Refining a nanobody against a Pseudoalteromonas UPF0149 family protein

We begin with a nanobody that rests all three CDR loops and some framework against a largely helical face of a UPF0149 family protein from Pseudoalteromonas. Every structure and outcome here is computed, and only experiments could confirm them.

Target: MSPTKIRNNVIKLSELSTKQPNYYFIQGYLMGLGALPQMLPPSEWQPDLFGDINLQKESELKYLESLMALYNQSMDKVIQNELKMPAKCSLSKQDYRDSLKPNMPLPSYCKGVLQALKNINKRMLDAGQSRLLIT

Starting binder: QVQLQESGGGLVQPGGSLRLSCAASGFTGDLLVMRWYRQAPGEEREFVAFIIWFIDTTNYADSVKGRFTISRDNGKNTLYLQMNSLKPEDTAVYFCVALDFLLRESWGQGTQVTVSS

The predicted pose of the binder on its target:
């Protein structure tokens, strides 16, 4: 499946979801899941990323399949130590402040990474690890 | 690789009910989507229902809405299809289909459902 088709299908999946994350947030989120040495199942992260997804046709299952293709590619990049941001997440050479405005690629990617790390931390705590009490 | 075994097919009168089961085994990953398809003699395979395994999102073909219910067992990798108000047009071989995270698709052998007077 082509990278452009994966991107377009993932955007359509987001449009059918309650949280409607932008594509760069999704990319950052999936790369951030790579902070764990074990792959998380979609049940542990998909609701955190998208909320509720409203798939009403069999033909729309390809959007979910494209999300999983993107997830698998992201995990392959982590395994191969290819931890580069997407090219569009670069700061502008003319004025870096435009590149840092809300919903621009770089801030969205970074927010996605941070949200994934937050989910990972919550999952580790919910797996029965004792909380450390700090006085 | 996932292995699927369907059961629960048989002969039933019009208006009757059947419950199909599909047990998934032989894999260590999570299931992404499970589906039922059916195929009558001389016809192409027809979508019946799907369930997204990790959430309770379900969907049905128009021809079975209100009569069929797809579900899964909590704690087991078992898919069900409850078929009520069966019609002769529902006569077919019913196939269970699983898709996992790695996008590996597996088909069961099928179970025959026959609705006849």
């Amino acid at each position: 499946m082509s990278p452009t088709k994966i991107r377009n299908n993932v955007i359509k999946l987001s449009e059918l979801s309650t949280k409607q994350p932008n594509y760069y947030f999704i990319q950052g989120y999936l790369m951030g899941l790579g902070a764990l040495p074990q792959m998380l199942p979609p049940s542990e992260w998909q609701p955190d990323l998208f909320g509720d997804i409203n798939l009403q046709k069999e033909s729309e299952l390809k959007y979910l399949e494209s999300l999983m293709a993107l997830y698998n590619q992201s995990m392959d990049k982590v395994i191969q130590n290819e931890l580069k941001m997407p090219a569009k997440c670069s700061l502008s050479k003319q004025d870096y402040r435009d590149s840092l405005k809300p919903n621009m690629p770089l801030p969205s990617y970074c927010k996605g990474v941070l949200q994934a790390l937050k989910n990972i931390n919550k999952r580790m705590l919910d797996a029965g690890q004792s909380r450390l009490l700090i006085t | 690789q996932v292995q699927l075994q369907e059961s629960g097919g048989g002969l039933v009168q019009p208006g009757g009910s059947l419950r199909l089961s599909c047990a998934a085994s032989g894999f260590t990953g999570d299931l992404l989507v499970m589906r039922w398809y059916r195929q009558a003699p001389g016809e192409e395979r027809e979508f019946v229902a799907f369930i997204i395994w990790f959430i309770d999102t379900t969907n049905y073909a128009d021809s079975v809405k209100g009569r069929f219910t797809i579900s899964r067992d909590n704690g087991k990798n078992t898919l069900y299809l409850q078929m009520n108000s069966l019609k002769p047009e529902d006569t077919a071989v019913y196939f269970c289909v699983a898709l996992d995270f790695l996008l590996r698709e597996s088909w069961g052998q099928g179970t025959q459902v026959t609705v006849s007077s």

Numbering runs sequentially along each chain, not by an antibody scheme. The binder's Arg35, Tyr37, Phe47 and Phe50 gather around target Glu58, while its Leu32, Val33 and Ile52 cover a hydrophobic patch including target Leu61, Leu64 and Met68. Binder Phe54 and Phe101 meet target Pro42, and binder Asn59 reaches a target loop at Gln56. Each round makes replacements in the parent, the best binder so far.

1. True or false: Phe101Gln costs the binder some binding? False; it is predicted to gain. Glutamine gives up the ring's contact with target Pro41 but stays against target Pro42 and Met68, and adds a hydrogen bond to the backbone of target Leu40. That bond plausibly explains the gain, and Gln101 joins the parent.

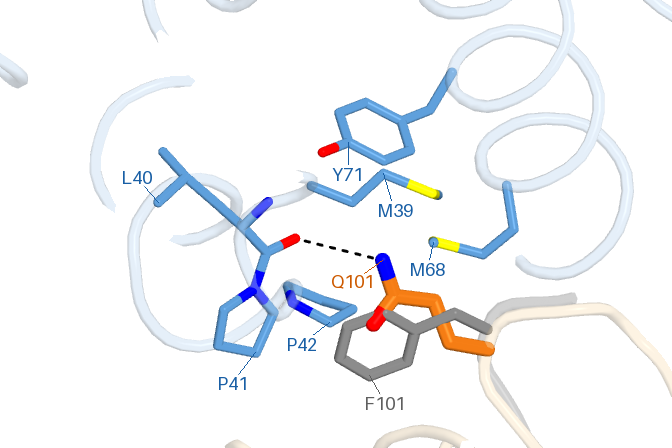
Phe101Gln, with the old side chain gray and the new one orange, beside target Leu40, Pro42 and Met68 in blue. Dashes in these pictures mark polar contacts in a single prediction; some don't hold up in repeat predictions, and the text doesn't count them.

2. Do Phe54Pro and Leu99Ser strengthen the binder's hold? No, predicted binding stays roughly where it was. Proline keeps target Pro42 and Ser43 but loses target Gln46 and Leu64, and serine lets go of target Glu65. New contacts, including binder Ile55 against target Pro47 and Ile53, may compensate. The parent stays.

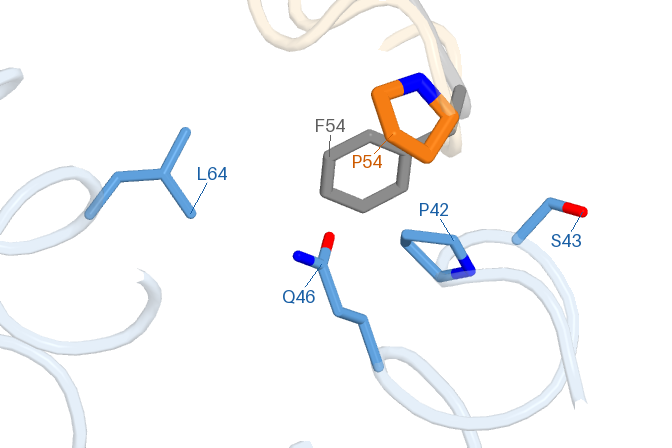
Phe54Pro beside target Pro42, Ser43, Gln46 and Leu64.

3. Would you say Ile55Gln with Gln101Tyr raises binding? It doesn't; computed binding is flat. Binder Gln55 hydrogen-bonds to the backbone of target Ile53, while the tyrosine trades the bond to target Leu40 for contact with target Met39. These changes may cancel, and neither is kept.

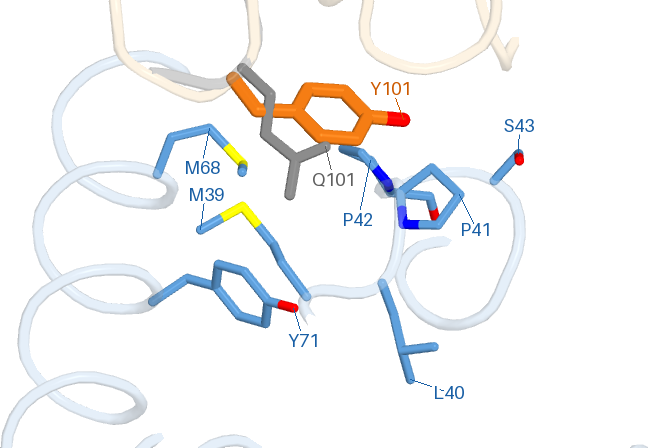
Gln101Tyr beside target Met39, Leu40, Pro42 and Met68.

4. Does the variant with Asp30Met and Gln101Leu bind less well than the parent? No, about as well, by prediction. Methionine loses contact with target Pro41, and leucine keeps target Pro42 and Met68 without the bond to target Leu40. That bond seems dispensable in this combination. The parent is unchanged.

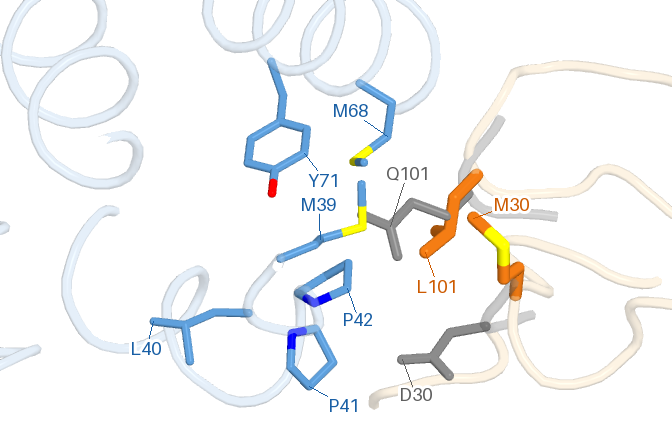
Gln101Leu and Asp30Met near target Leu40, Pro41, Pro42 and Met68.

5. Gain, loss or no change from Gly29Tyr with Asn59Arg? A predicted gain. Where asparagine bonded to the backbone of target Gln56, the longer arginine bonds to target Asn54 and the backbone of target Leu55. The tyrosine only grazes target Met39, and binder Arg35 adds a salt bridge to target Glu65. We cannot divide the credit, and both replacements go forward.

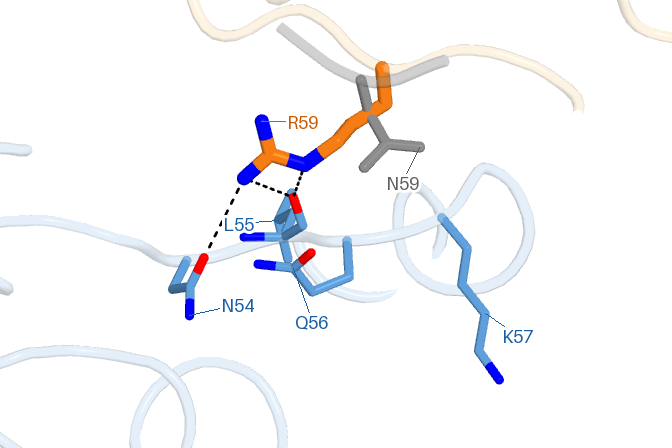
Asn59Arg beside target Asn54, Leu55 and Gln56.

6. Up, down or flat: how does Arg35Asn with Arg59Lys affect binding? Far down, in the prediction. The variant cannot be placed reliably, so its contacts are unknown. Neutral asparagine cannot make the parent's salt bridges to target Glu58 and Glu65, a possible cause, though lysine may contribute. Both are dropped.

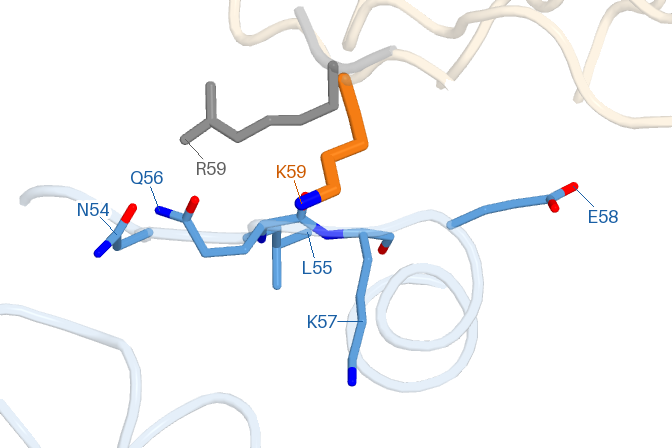
Arg59Lys, laid onto the parent's pose, near target Asn54, Leu55 and Gln56.

7. True or false: Arg59Asn with Gln101Trp costs some binding? True, modelled binding falls. Asparagine exchanges the bonds to target Asn54 and Leu55 for its old one to target Gln56. Tryptophan spreads from target Met39 to Pro42 but loses the bond to target Leu40. Broader packing apparently fails to cover the losses, and we keep the parent.

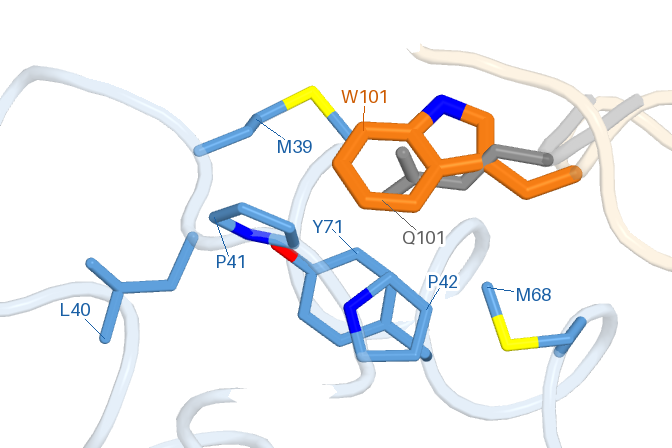
Gln101Trp beside target Met39, Leu40, Pro41, Pro42 and Met68.

8. Do Phe54Ile and Gln101Trp tighten the hold? No, predicted binding gets much weaker. Isoleucine loses target Gln46 and Leu64, and this time tryptophan loses target Met68 as well as the bond to target Leu40. This round alone cannot assign blame, and neither replacement survives.

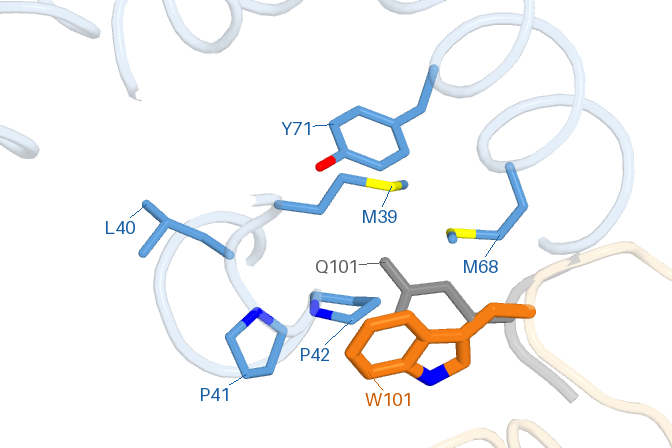
Gln101Trp near target Leu40, Pro41, Pro42 and Met68.

9. Would you say Arg35Lys with Ile52Phe raises binding? It doesn't; it sharply lowers computed binding, leaving no trustworthy pose. Lysine keeps the charge facing target Glu58 and Glu65 but lacks arginine's forked tip. Phenylalanine may crowd target Leu55, Leu61 and Leu64, where isoleucine sat. Either could matter, and both are discarded.

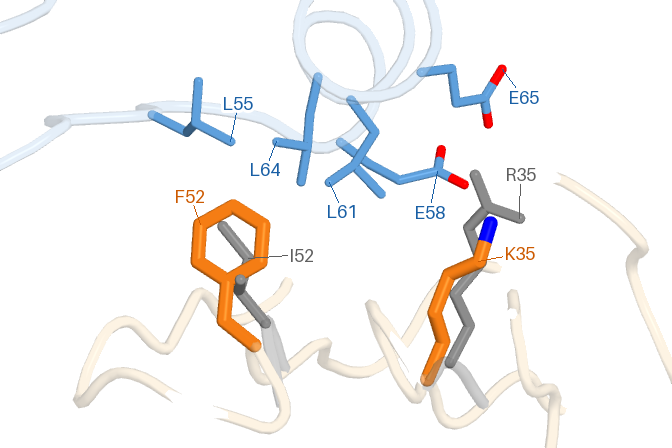
Ile52Phe and Arg35Lys with target Leu55, Glu58, Leu61, Leu64 and Glu65.

10. Does Phe54Ile alone bind less well than the parent? Yes, it is predicted to bind far less well, so it could account for round 8. Isoleucine keeps target Pro42 and Ser43 and loses target Gln46 and Leu64. Yet the proline variant in round 2 loses the same contacts without penalty, so they are not the whole explanation. Binder Phe54 stays.

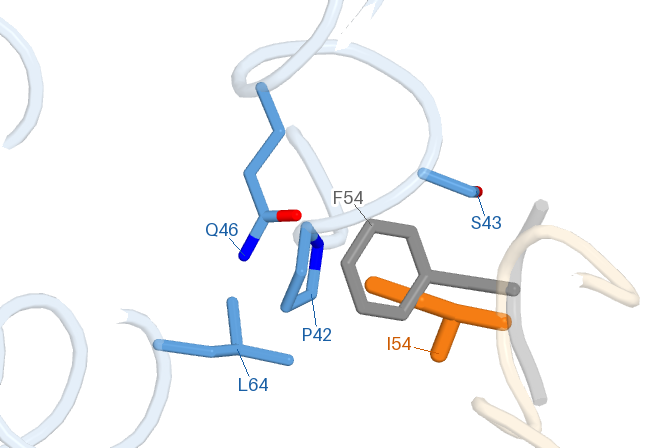
Phe54Ile beside target Pro42, Ser43, Gln46 and Leu64.

11. Gain, loss or no change from Ile52Thr with Phe54Ile? A large predicted loss. The smaller, more polar threonine only brushes the target leucines that binder Ile52 covered. Binder Ile54 now reaches target Gln46 but still misses target Leu64. Since Phe54Ile is costly alone, threonine's share is unclear. Neither is kept.

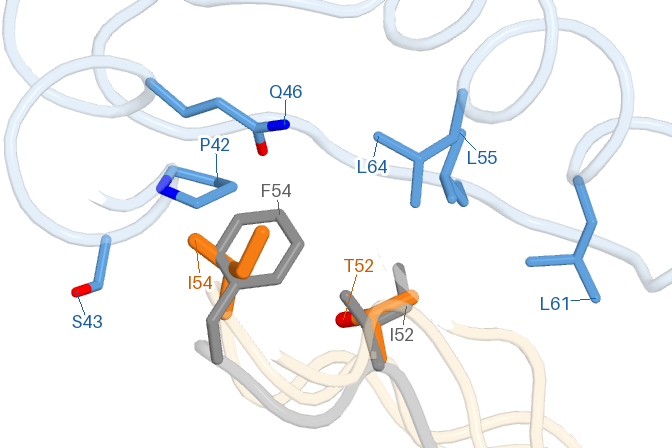
Phe54Ile and Ile52Thr near target Pro42, Gln46, Leu55, Leu61 and Leu64.

12. Up, down or flat for Phe50Tyr? Steeply down, as modelled. The ring still meets target Glu58 and Leu61 but leaves target Lys57. That small change hardly explains the drop; perhaps the added hydroxyl is costly to bury. The parent keeps phenylalanine.

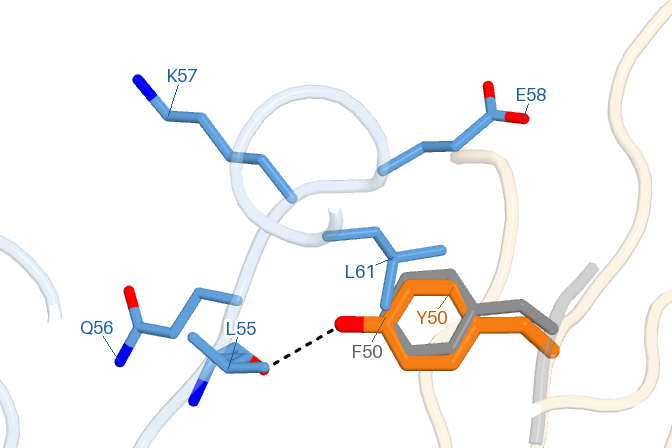
Phe50Tyr beside target Lys57, Glu58 and Leu61.

13. True or false: Ile55Asn with Leu102Gly costs some binding? False; predicted binding improves. Asparagine skims target Gln46, as isoleucine did. Glycine gives up target Met39 and lightly meets target Asn72, while binder Leu103 settles against target Met68. A more flexible CDR3 may allow that, but neither replacement is tested alone. Both enter the parent.

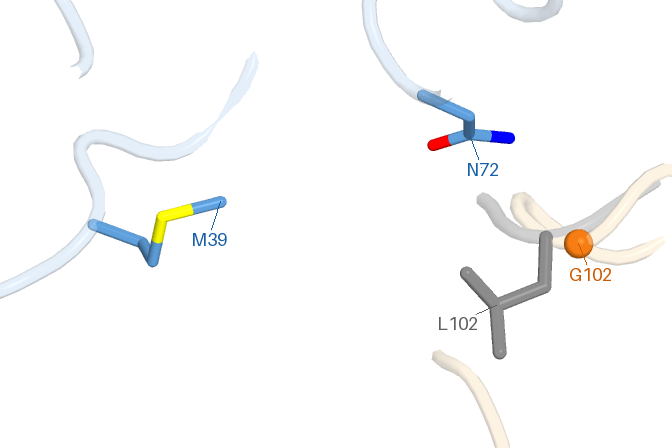
Leu102Gly near target Met39 and Asn72.

14. Do Phe50Tyr and Leu103Arg strengthen the hold? No, computed binding is far weaker, with no dependable pose. Tyrosine is already costly alone, and arginine puts a charge where leucine lay against target Glu65, Met68 and Ala69, with an effect we cannot separate. The parent stands.

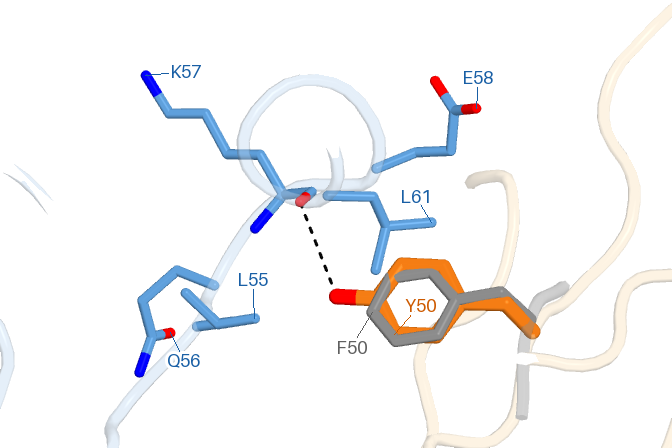
Phe50Tyr with target Leu55, Lys57, Glu58 and Leu61.

15. Would you say Arg35Leu raises binding? It doesn't; predicted binding drops greatly. Leucine touches target Leu61 but forfeits the salt bridge to target Glu58. This lone replacement is our clearest evidence that the arginine matters, probably through that pairing, and binder Arg35 remains.

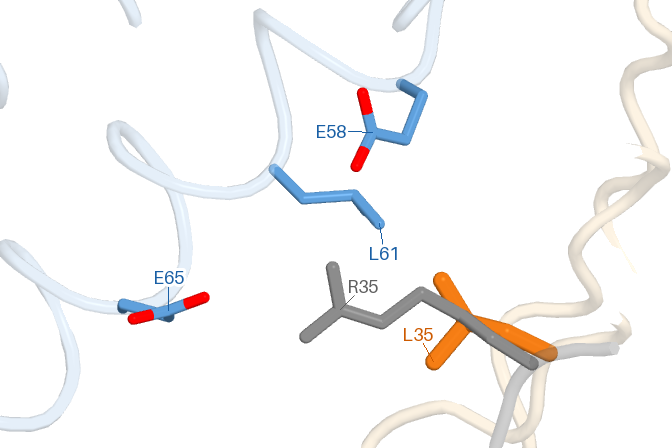
Arg35Leu beside target Glu58, Leu61 and Glu65.

16. Does the variant with Phe54Leu and Arg59Gln bind less well than the parent? Yes, less well, by prediction. Leucine retains target Pro42, Ser43 and Gln46, while glutamine keeps target Gln56 but loses the bond to the backbone of target Leu55. The missing bond or the missing ring could be responsible, and both replacements are set aside.

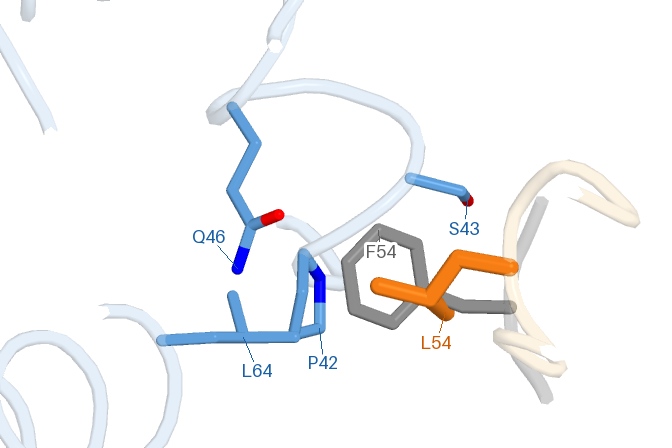
Phe54Leu beside target Pro42, Ser43 and Gln46.

17. Gain, loss or no change from Phe50Trp with Arg59Lys? A heavy computed loss. The bulkier tryptophan trades target Lys57 for target Leu55, lysine's hydrogen bond goes to target Gln56 instead of target Leu55, and binder Leu103 leaves target Met68. The interface may be shifted by either replacement, and neither is kept.

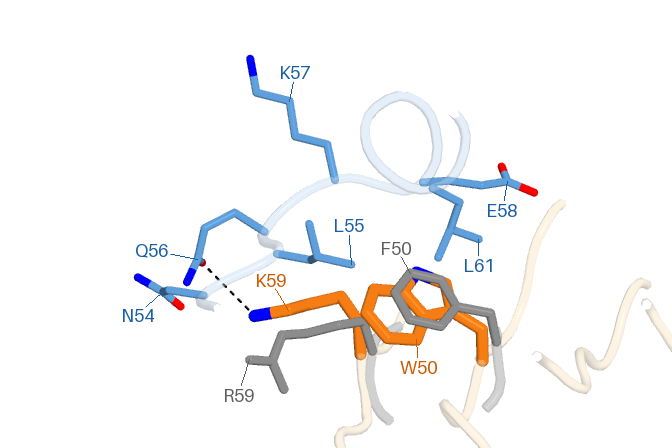
Phe50Trp and Arg59Lys near target Leu55, Gln56, Lys57, Glu58 and Leu61.

The best design comes from round 13 and carries Gly29Tyr, Ile55Asn, Asn59Arg, Phe101Gln and Leu102Gly. It is predicted to bind far better than the starting design, with moderate confidence in its modelled interface.

Final binder: QVQLQESGGGLVQPGGSLRLSCAASGFTYDLLVMRWYRQAPGEEREFVAFIIWFNDTTRYADSVKGRFTISRDNGKNTLYLQMNSLKPEDTAVYFCVALDQGLRESWGQGTQVTVSS

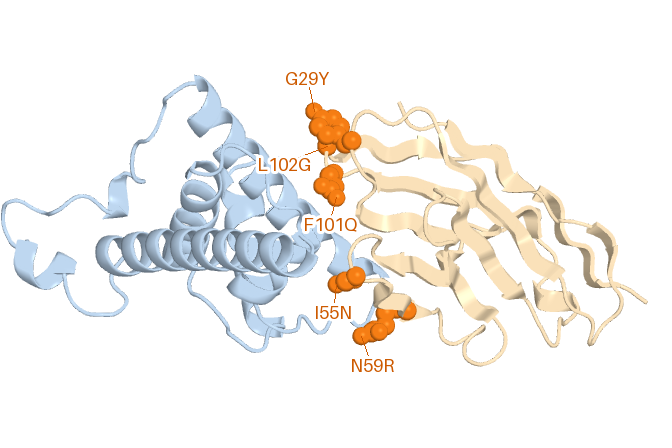
The final complex, with the target pale blue, the binder pale orange and the side chains that differ from the start as orange spheres.

So what does this target want? The predictions favor binder Arg35 paired with target Glu58, and binder Phe50 alongside. They favor phenylalanine at binder position 54, although proline is tolerated in one combination, and arginine at 59 bonding to the target loop, although that evidence comes from paired replacements. At binder position 101, glutamine improves on phenylalanine, while tyrosine and leucine pass in combination. Binder Asn55 and Gly102 are favored as a pair.

The binder's hydrophobic Leu32, Val33, Ile52 and Leu103 cover target Leu61, Leu64 and Met68, though none is tested alone. The predictions argue most directly against Arg35Leu, Phe50Tyr and Phe54Ile, and every variant that alters binder Arg35 or Phe50 is expected to bind far more weakly.